# Side-chain replacements in a minibinder against a DUF3775 domain-containing protein

The target was a DUF3775 domain-containing protein from an uncultured Roseobacter sp.

Target sequence: MLDIAVTKVAQIILYGHEIDRAEAELRGFLETLNEDECHSLIAIMWIGRDSFSADEYSEALETAKREAVTPTADYLIGTPHFADHLEAGLELLGTSASDAEQSLL

Starting binder sequence: NDDDEEEIIKKEEKILLILLRMIRKARKELKKAGGDEKASIELRMILRILMFFFNFIVKIIEKYEKKKKKKKKQ

This is the structural model for those sequences.
């Protein structure tokens, strides 16, 4: 479903919680991502920021593709609270899939 | 089974997100603990343990993702 592994997004979130110390490490990690991974990462952040709903992932992904004018690292790190947005985005996307499978408890 | 690798990955991903939440909470409590030396030492020890398990779960997921890709290519 996502075009970036959850493990990679989780690692980016951890760097973001320690951004004052870990910015260089985060930038290095982000440079290893391919274009599809970068677009997925931005889409997840936008969902967590409430710019798109969880069921609009495809629309967010296509928007990230169209508007990819800034290097991902500069945009992501320059976005206030980006790690919190990523975490919220993963939760929303995981909850949306789980609601389709899980009973209401 | 091929479906077993996918089920393992999904289960471990859920655990990873729980660990992420726990790490964030522990870091928040460490900030609050400020000048309480004993609480700070305990929270730093908890964080080291959580980070160990976080990294361990990541390695498991990556191992099974590679295994899944190899099977698909074969």
């Amino acid at each position: 479903m996502l075009d970036i592994a959850v493990t990679k997004v989780a690692q980016i979130i951890l760097y973001g919680h320690e951004i004052d110390r870990a910015e260089a490490e985060l930038r290095g990690f982000l440079e290893t991502l391919n274009e599809d991974e970068c677009h997925s990462l931005i889409a997840i952040m936008w969902i967590g920021r409430d710019s798109f709903s969880a069921d609009e992932y495809s629309e967010a992904l296509e928007t990230a593709k169209r508007e990819a004018v800034t290097p991902t690292a500069d945009y992501l790190i320059g976005t206030p609270h980006f790690a919190d947005h990523l975490e919220a985005g993963l939760e929303l996307l995981g909850t949306s899939a789980s609601d389709a499978e899980q009973s209401l408890l | 089974n091929d479906d077993d690798e996918e089920e393992i990955i999904k289960k471990e991903e859920k655990i990873l997100l729980i660990l992420l939440r726990m790490i964030r909470k522990a870091r928040k409590e460490l900030k609050k603990a400020g000048g309480d030396e004993k609480a700070s030492i305990e929270l730093r020890m908890i964080l080291r343990i959580l980070m160990f398990f976080f990294n361990f779960i990541v390695k498991i997921i990556e191992k099974y993702e590679k295994k899944k890709k190899k099977k698909k290519k074969q």

Every structure and binding outcome described here came from computational prediction rather than measurement.

## Round 1: L16F+F54Y

Carrying L16F+F54Y, the binder was predicted to bind the target far less readily than the starting design. Binder L16, in helix 1, had packed against target T7 and A10, while F54, in helix 2, had rested on target A10 and L14. The variant could not be placed reliably on the target. Both replacements added bulk near the same small alanine, so crowding was plausible, but their effects could not be separated. The starting design remained the parent sequence.

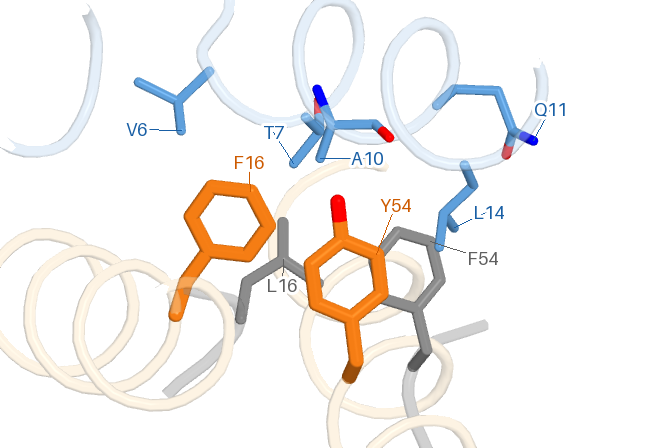
L16F+F54Y near target T7, A10 and L14, with old side chains in gray, new ones in orange and target residues in blue. The close-ups each come from a single predicted structure, whose polar contacts are dashed; the discussion ignores those that don't recur across predictions.

## Round 2: R24K

R24K likely made the binder tighter than the parent sequence, according to the prediction. In helix 1, the arginine had lain against target H17 and formed salt bridges with target D84 and E87. Lysine kept these contacts, offering the same positive charge on a slimmer side chain. The contacts therefore did not explain the gain. R24K was carried forward.

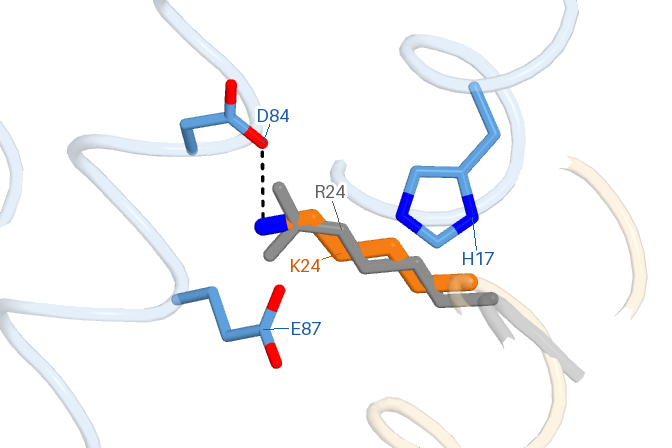
R24K with target H17, D84 and E87.

## Round 3: K68I

With K68I, the binder's predicted affinity held about steady. Position 68, late in helix 2, made no lasting contact with the target as either lysine or isoleucine, so the new hydrophobic side chain apparently had nothing there to cover. The parent sequence kept K68.

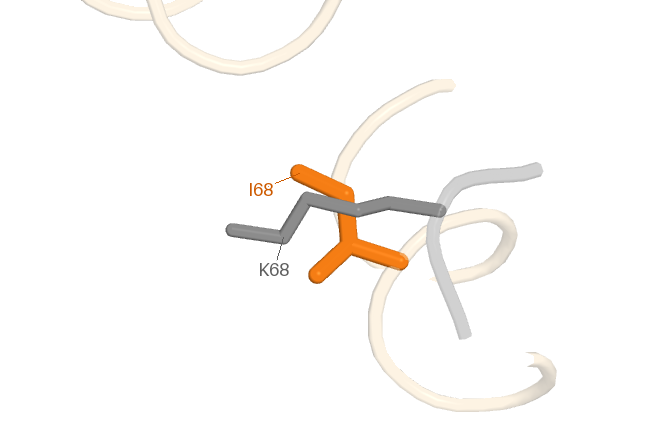
K68I, with no target residue close enough to be drawn.

## Round 4: L16W

Given L16W, the binder was expected to bind much less readily. Leucine had fitted against target T7 and A10, whereas the tryptophan variant had no dependable binding arrangement. A large, rigid indole probably could not fit where the helices approached so closely, a reading also consistent with the phenylalanine in round 1. L16 stayed.

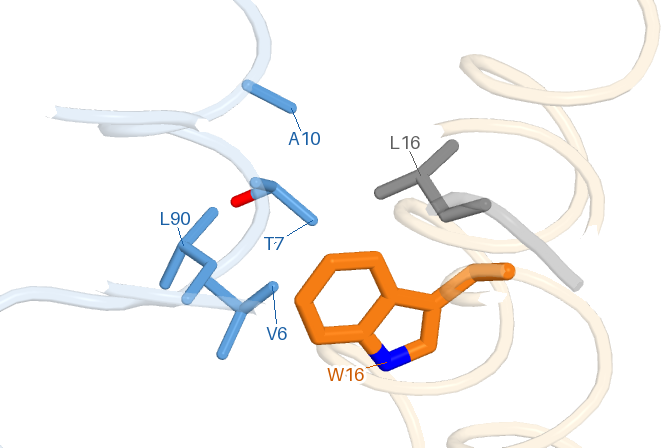
L16W among target V6, T7, A10 and L90.

## Round 5: K10Q+M51K

K10Q+M51K yielded a binder predicted to be tighter than the parent sequence. Binder position 10, in helix 1, had no steady target contact before or after. In helix 2, M51 had packed on target L14, and K51 instead formed a salt bridge with target E18. Binder R27 switched its salt bridge from target E18 to D20, and binder F54 gained contact with target Q11.

The new charge pairing was a plausible source of the gain, although neither replacement had been made alone. Both entered the parent sequence.

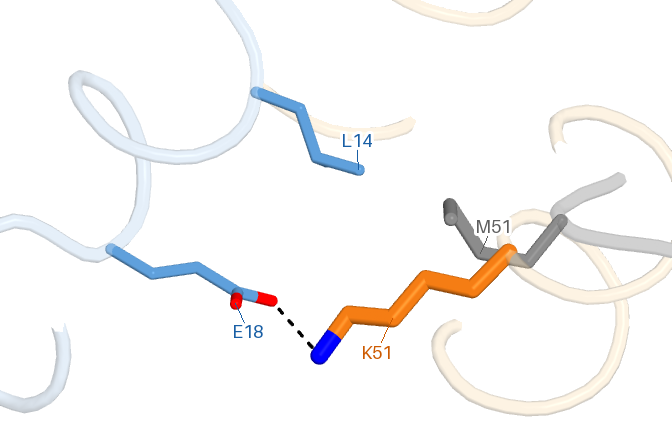
M51K with target L14 and E18.

## Round 6: K24H+R44E

When the binder carried K24H+R44E, its computed affinity fell. In the current parent sequence, K24 packed on target H17 and paired with target D84. Histidine stayed against H17 and hydrogen-bonded to it, but lost the salt bridge. In helix 2, binder R44 had sat near the like-charged target R21, and E44 made no steady contact in this variant.

Since histidine is mostly neutral, the lost charge at position 24 may have outweighed any relief from repulsion at position 44. Neither replacement was kept.

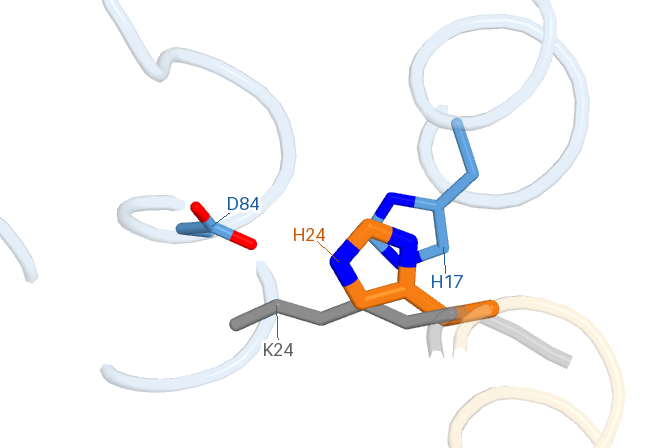
K24H with target H17 and D84.

## Round 7: K24D+E62Y

Bearing K24D+E62Y, the binder was modelled as binding far less readily. Aspartate gave up lysine's contacts with target H17 and D84, lying against target E87 with its negative charge close to both D84 and E87. Binder E62, in helix 2, had only grazed target T7, and tyrosine found no steady partner.

Elsewhere, binder R21 lost a salt bridge with target E87, binder R27 left target D20 and packed on H17, and binder F54 lost target Q11. Charge repulsion seemed the likeliest cause, though E62Y could have contributed. The parent sequence stood.

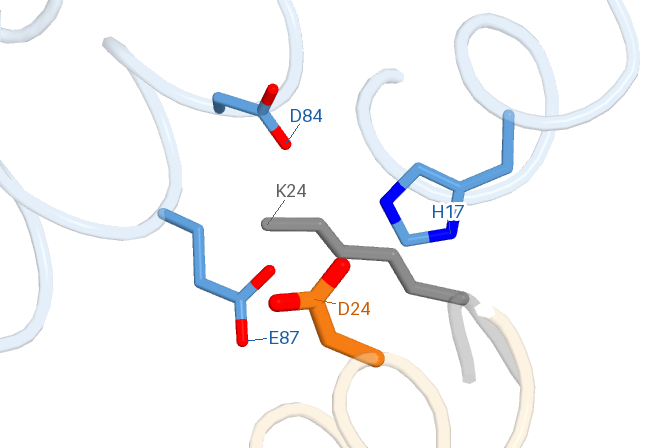
K24D with target H17, D84 and E87.

## Round 8: L20N

L20N made for a much looser predicted binder than the parent sequence. Binder L20, in helix 1, had nestled against target A10, I13 and L14, and with asparagine the complex could no longer be modelled with confidence. A short polar amide was probably a poor match for this hydrocarbon patch, which offered little to replace its hydrogen bonds to water. L20 was retained.

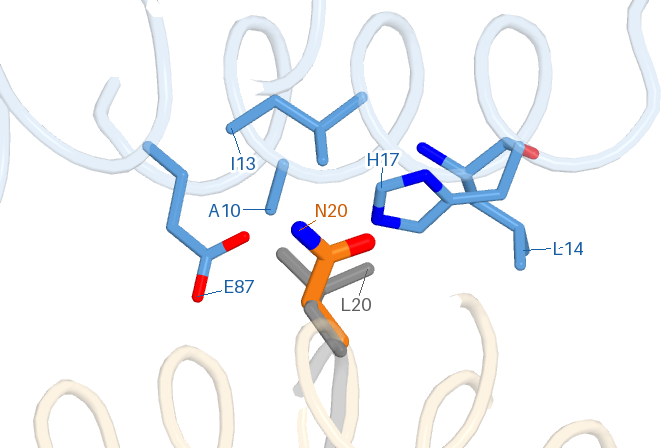
L20N laid onto the earlier design's pose, with target A10, I13, L14, H17 and E87.

## Round 9: L20M+V58T

With L20M+V58T, the expected affinity dropped sharply. Binder L20 had covered target A10, I13 and L14, and V58, in helix 2, had packed on target T7. No trustworthy pose emerged for the variant. Methionine is hydrophobic but unbranched and more flexible than leucine, while threonine resembles valine with a hydroxyl in place of a methyl. Either difference could have spoiled the packing, and both replacements were dropped.

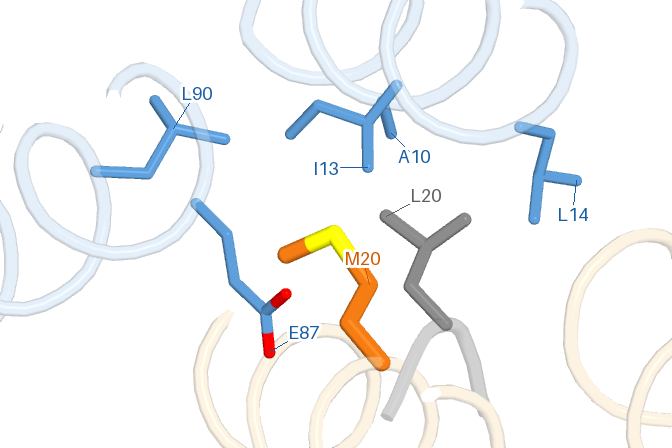
L20M with target A10, I13, L14, E87 and L90.

## Round 10: K51Q

Carrying K51Q, the binder was predicted to bind far less readily. Neutral glutamine lost lysine's salt bridge with target E18 and made no lasting contact of its own. Binder R27 returned from target D20 to E18 and packed on target H17, while binder R21 lost its pairing with target E87.

Glutamine supplied neither lysine's charge nor the earlier methionine's packing on target L14, which probably explained the size of the loss. K51 stayed.

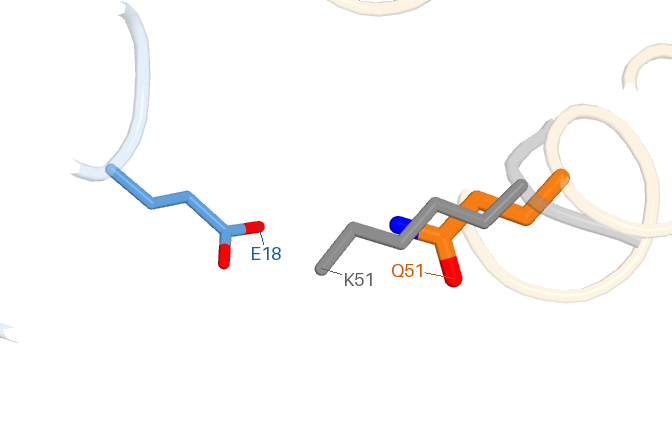
K51Q with target E18.

## Round 11: K24Q

K24Q left the binder much looser than the parent sequence in the prediction. Like histidine, glutamine packed on target H17 and hydrogen-bonded to it, but could not keep the salt bridge with target D84. Binder R27 again lost target D20 and settled against H17. This lone replacement suggested that a hydrogen bond was no substitute for positive charge beside the acidic patch. K24 remained.

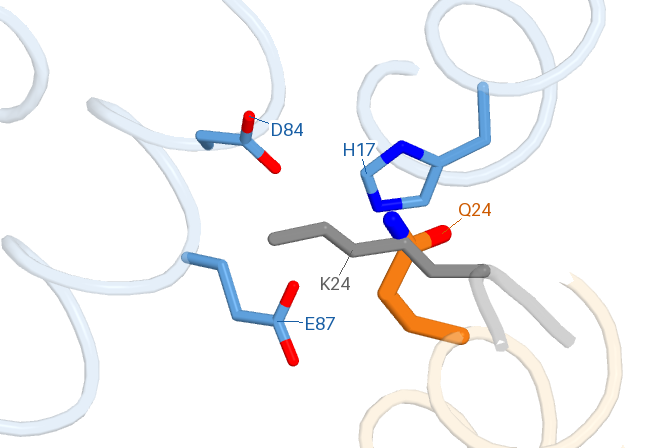
K24Q with target H17, D84 and E87.

## Round 12: F54Y

When the binder carried F54Y alone, its modelled affinity fell steeply. Phenylalanine had packed against target A10, Q11 and L14, but the tyrosine variant had no reliable pose. The only addition was a hydroxyl, which presumably lacked room or a hydrogen-bonding partner. F54Y might thus have been enough to explain round 1, leaving the effect of L16F unresolved. The parent sequence kept F54.

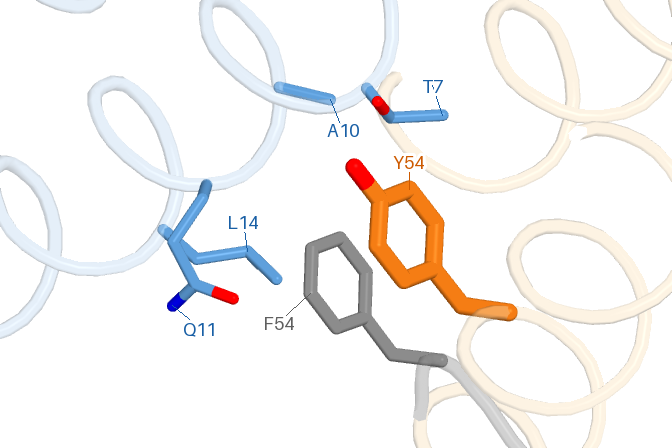
F54Y with target T7, A10, Q11 and L14.

## Round 13: E13W+K51D

Given E13W+K51D, the binder was expected to bind far less readily. Binder E13, in helix 1, had packed on target V6, and K51 had paired with target E18. The variant could not be positioned with confidence. Aspartate would have brought a negative charge toward E18, and tryptophan may have crowded the area around V6, but their shares in the loss were unknown. Neither was adopted.

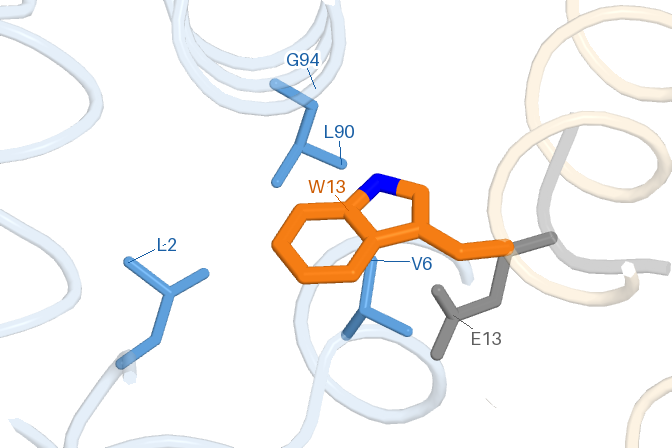
E13W with target L2, V6, L90 and G94.

## Round 14: L20F

L20F produced a far looser predicted binder than the parent sequence. Phenylalanine still touched target A10, I13 and L14, as leucine had, but the binder sat differently on the target. The larger, flat ring had probably forced that shift. Together with the earlier variants, this suggested that the patch required the right shape as well as hydrophobicity. L20 stayed.

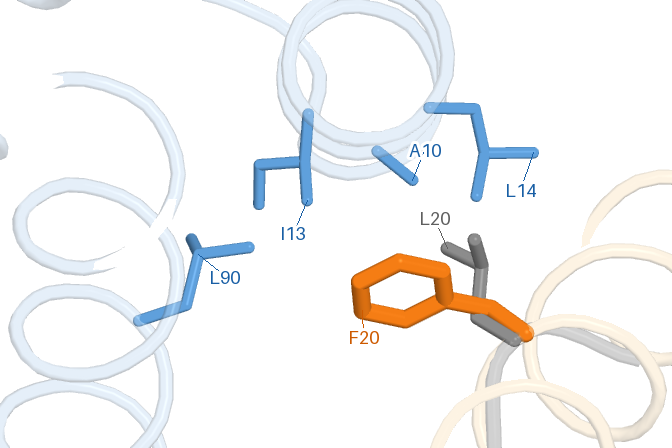
L20F with target A10, I13, L14 and L90, the old binder laid onto the new pose.

## Round 15: L20Q

With L20Q, the computed affinity fell a long way. Leucine's packing on target A10, I13 and L14 gave way to a complex with no dependable arrangement. Glutamine reaches farther than asparagine but ends in the same amide, so extra length apparently could not make up for losing a branched, nonpolar tip. The parent sequence was unchanged.

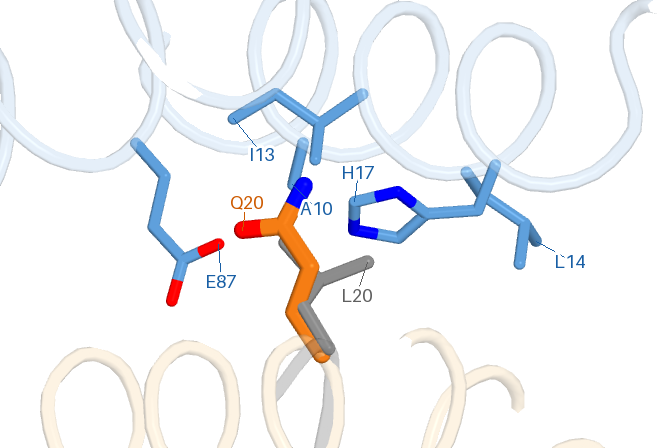
L20Q laid onto the earlier design's pose, with target A10, I13, L14, H17 and E87.

## Round 16: E12L

Bearing E12L, the binder was predicted to bind about as before. Neither glutamate nor leucine at this helix 1 position made steady contact with the target. Binder L16, a turn away, lost its contact with target A10, at no evident cost. E12L was not carried forward.

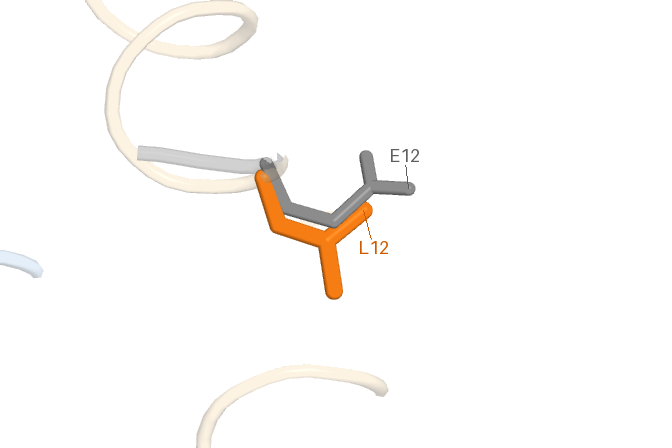
E12L, with no target residue close enough to be drawn.

## Round 17: R44E

R44E likely made the binder tighter than the parent sequence, as modelled. Binder R44 had placed a positive charge near R21, in a loop of the target, and glutamate formed a salt bridge with that residue. Turning repulsion into attraction plausibly accounted for the gain. It also pointed to K24H as the source of the loss in round 6, where this salt bridge had not appeared. R44E was kept.

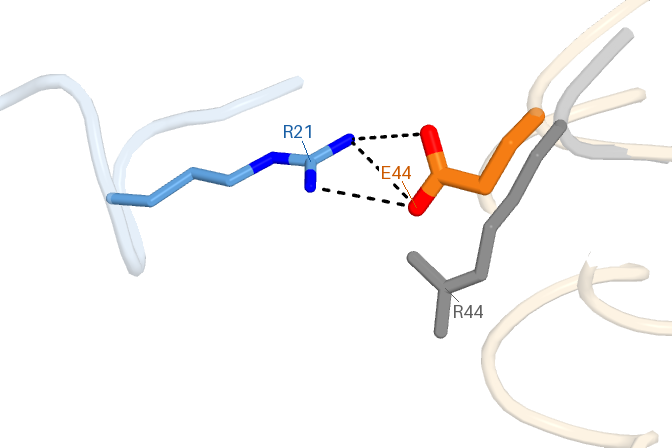
R44E with target R21.

## The final design

The best design carried K10Q+R24K+R44E+M51K. It was predicted to bind far better than the starting design, and its interface was modelled with confidence.

Final binder sequence: NDDDEEEIIQKEEKILLILLRMIKKARKELKKAGGDEKASIELEMILRILKFFFNFIVKIIEKYEKKKKKKKKQ

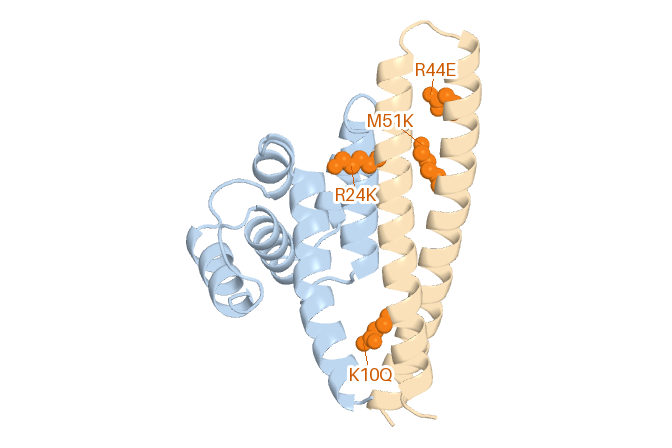
The final complex, with the target in pale blue, the binder in pale orange and side chains that differ from the start as orange spheres.

## What the predictions favored for this target

The predictions favored a closely fitted hydrophobic center. Binder L16, L20 and F54 covered the target helix bearing T7, A10, I13 and L14. Around them, binder I23 packed on target L14, V58 and I61 on target T7, L17 on target L90, and E13 on target V6, although none of these supporting positions was varied alone.

At the edges, the predictions favored complementary charges: lysine at binder position 24 for target D84, lysine at 51 for target E18, and glutamate at 44 for target R21. Binder R21 and R27, never replaced, paired with target E91 and D20. Binder R27 and K51 still lay near the like-charged target R21.

The changes to avoid, by these predictions, were polar or aromatic side chains at binder position 20, tryptophan at 16, tyrosine at 54, and loss of the positive charge at 24 or 51. Hydrophobic replacements at positions 12 and 68, which lay off the interface, brought no predicted benefit.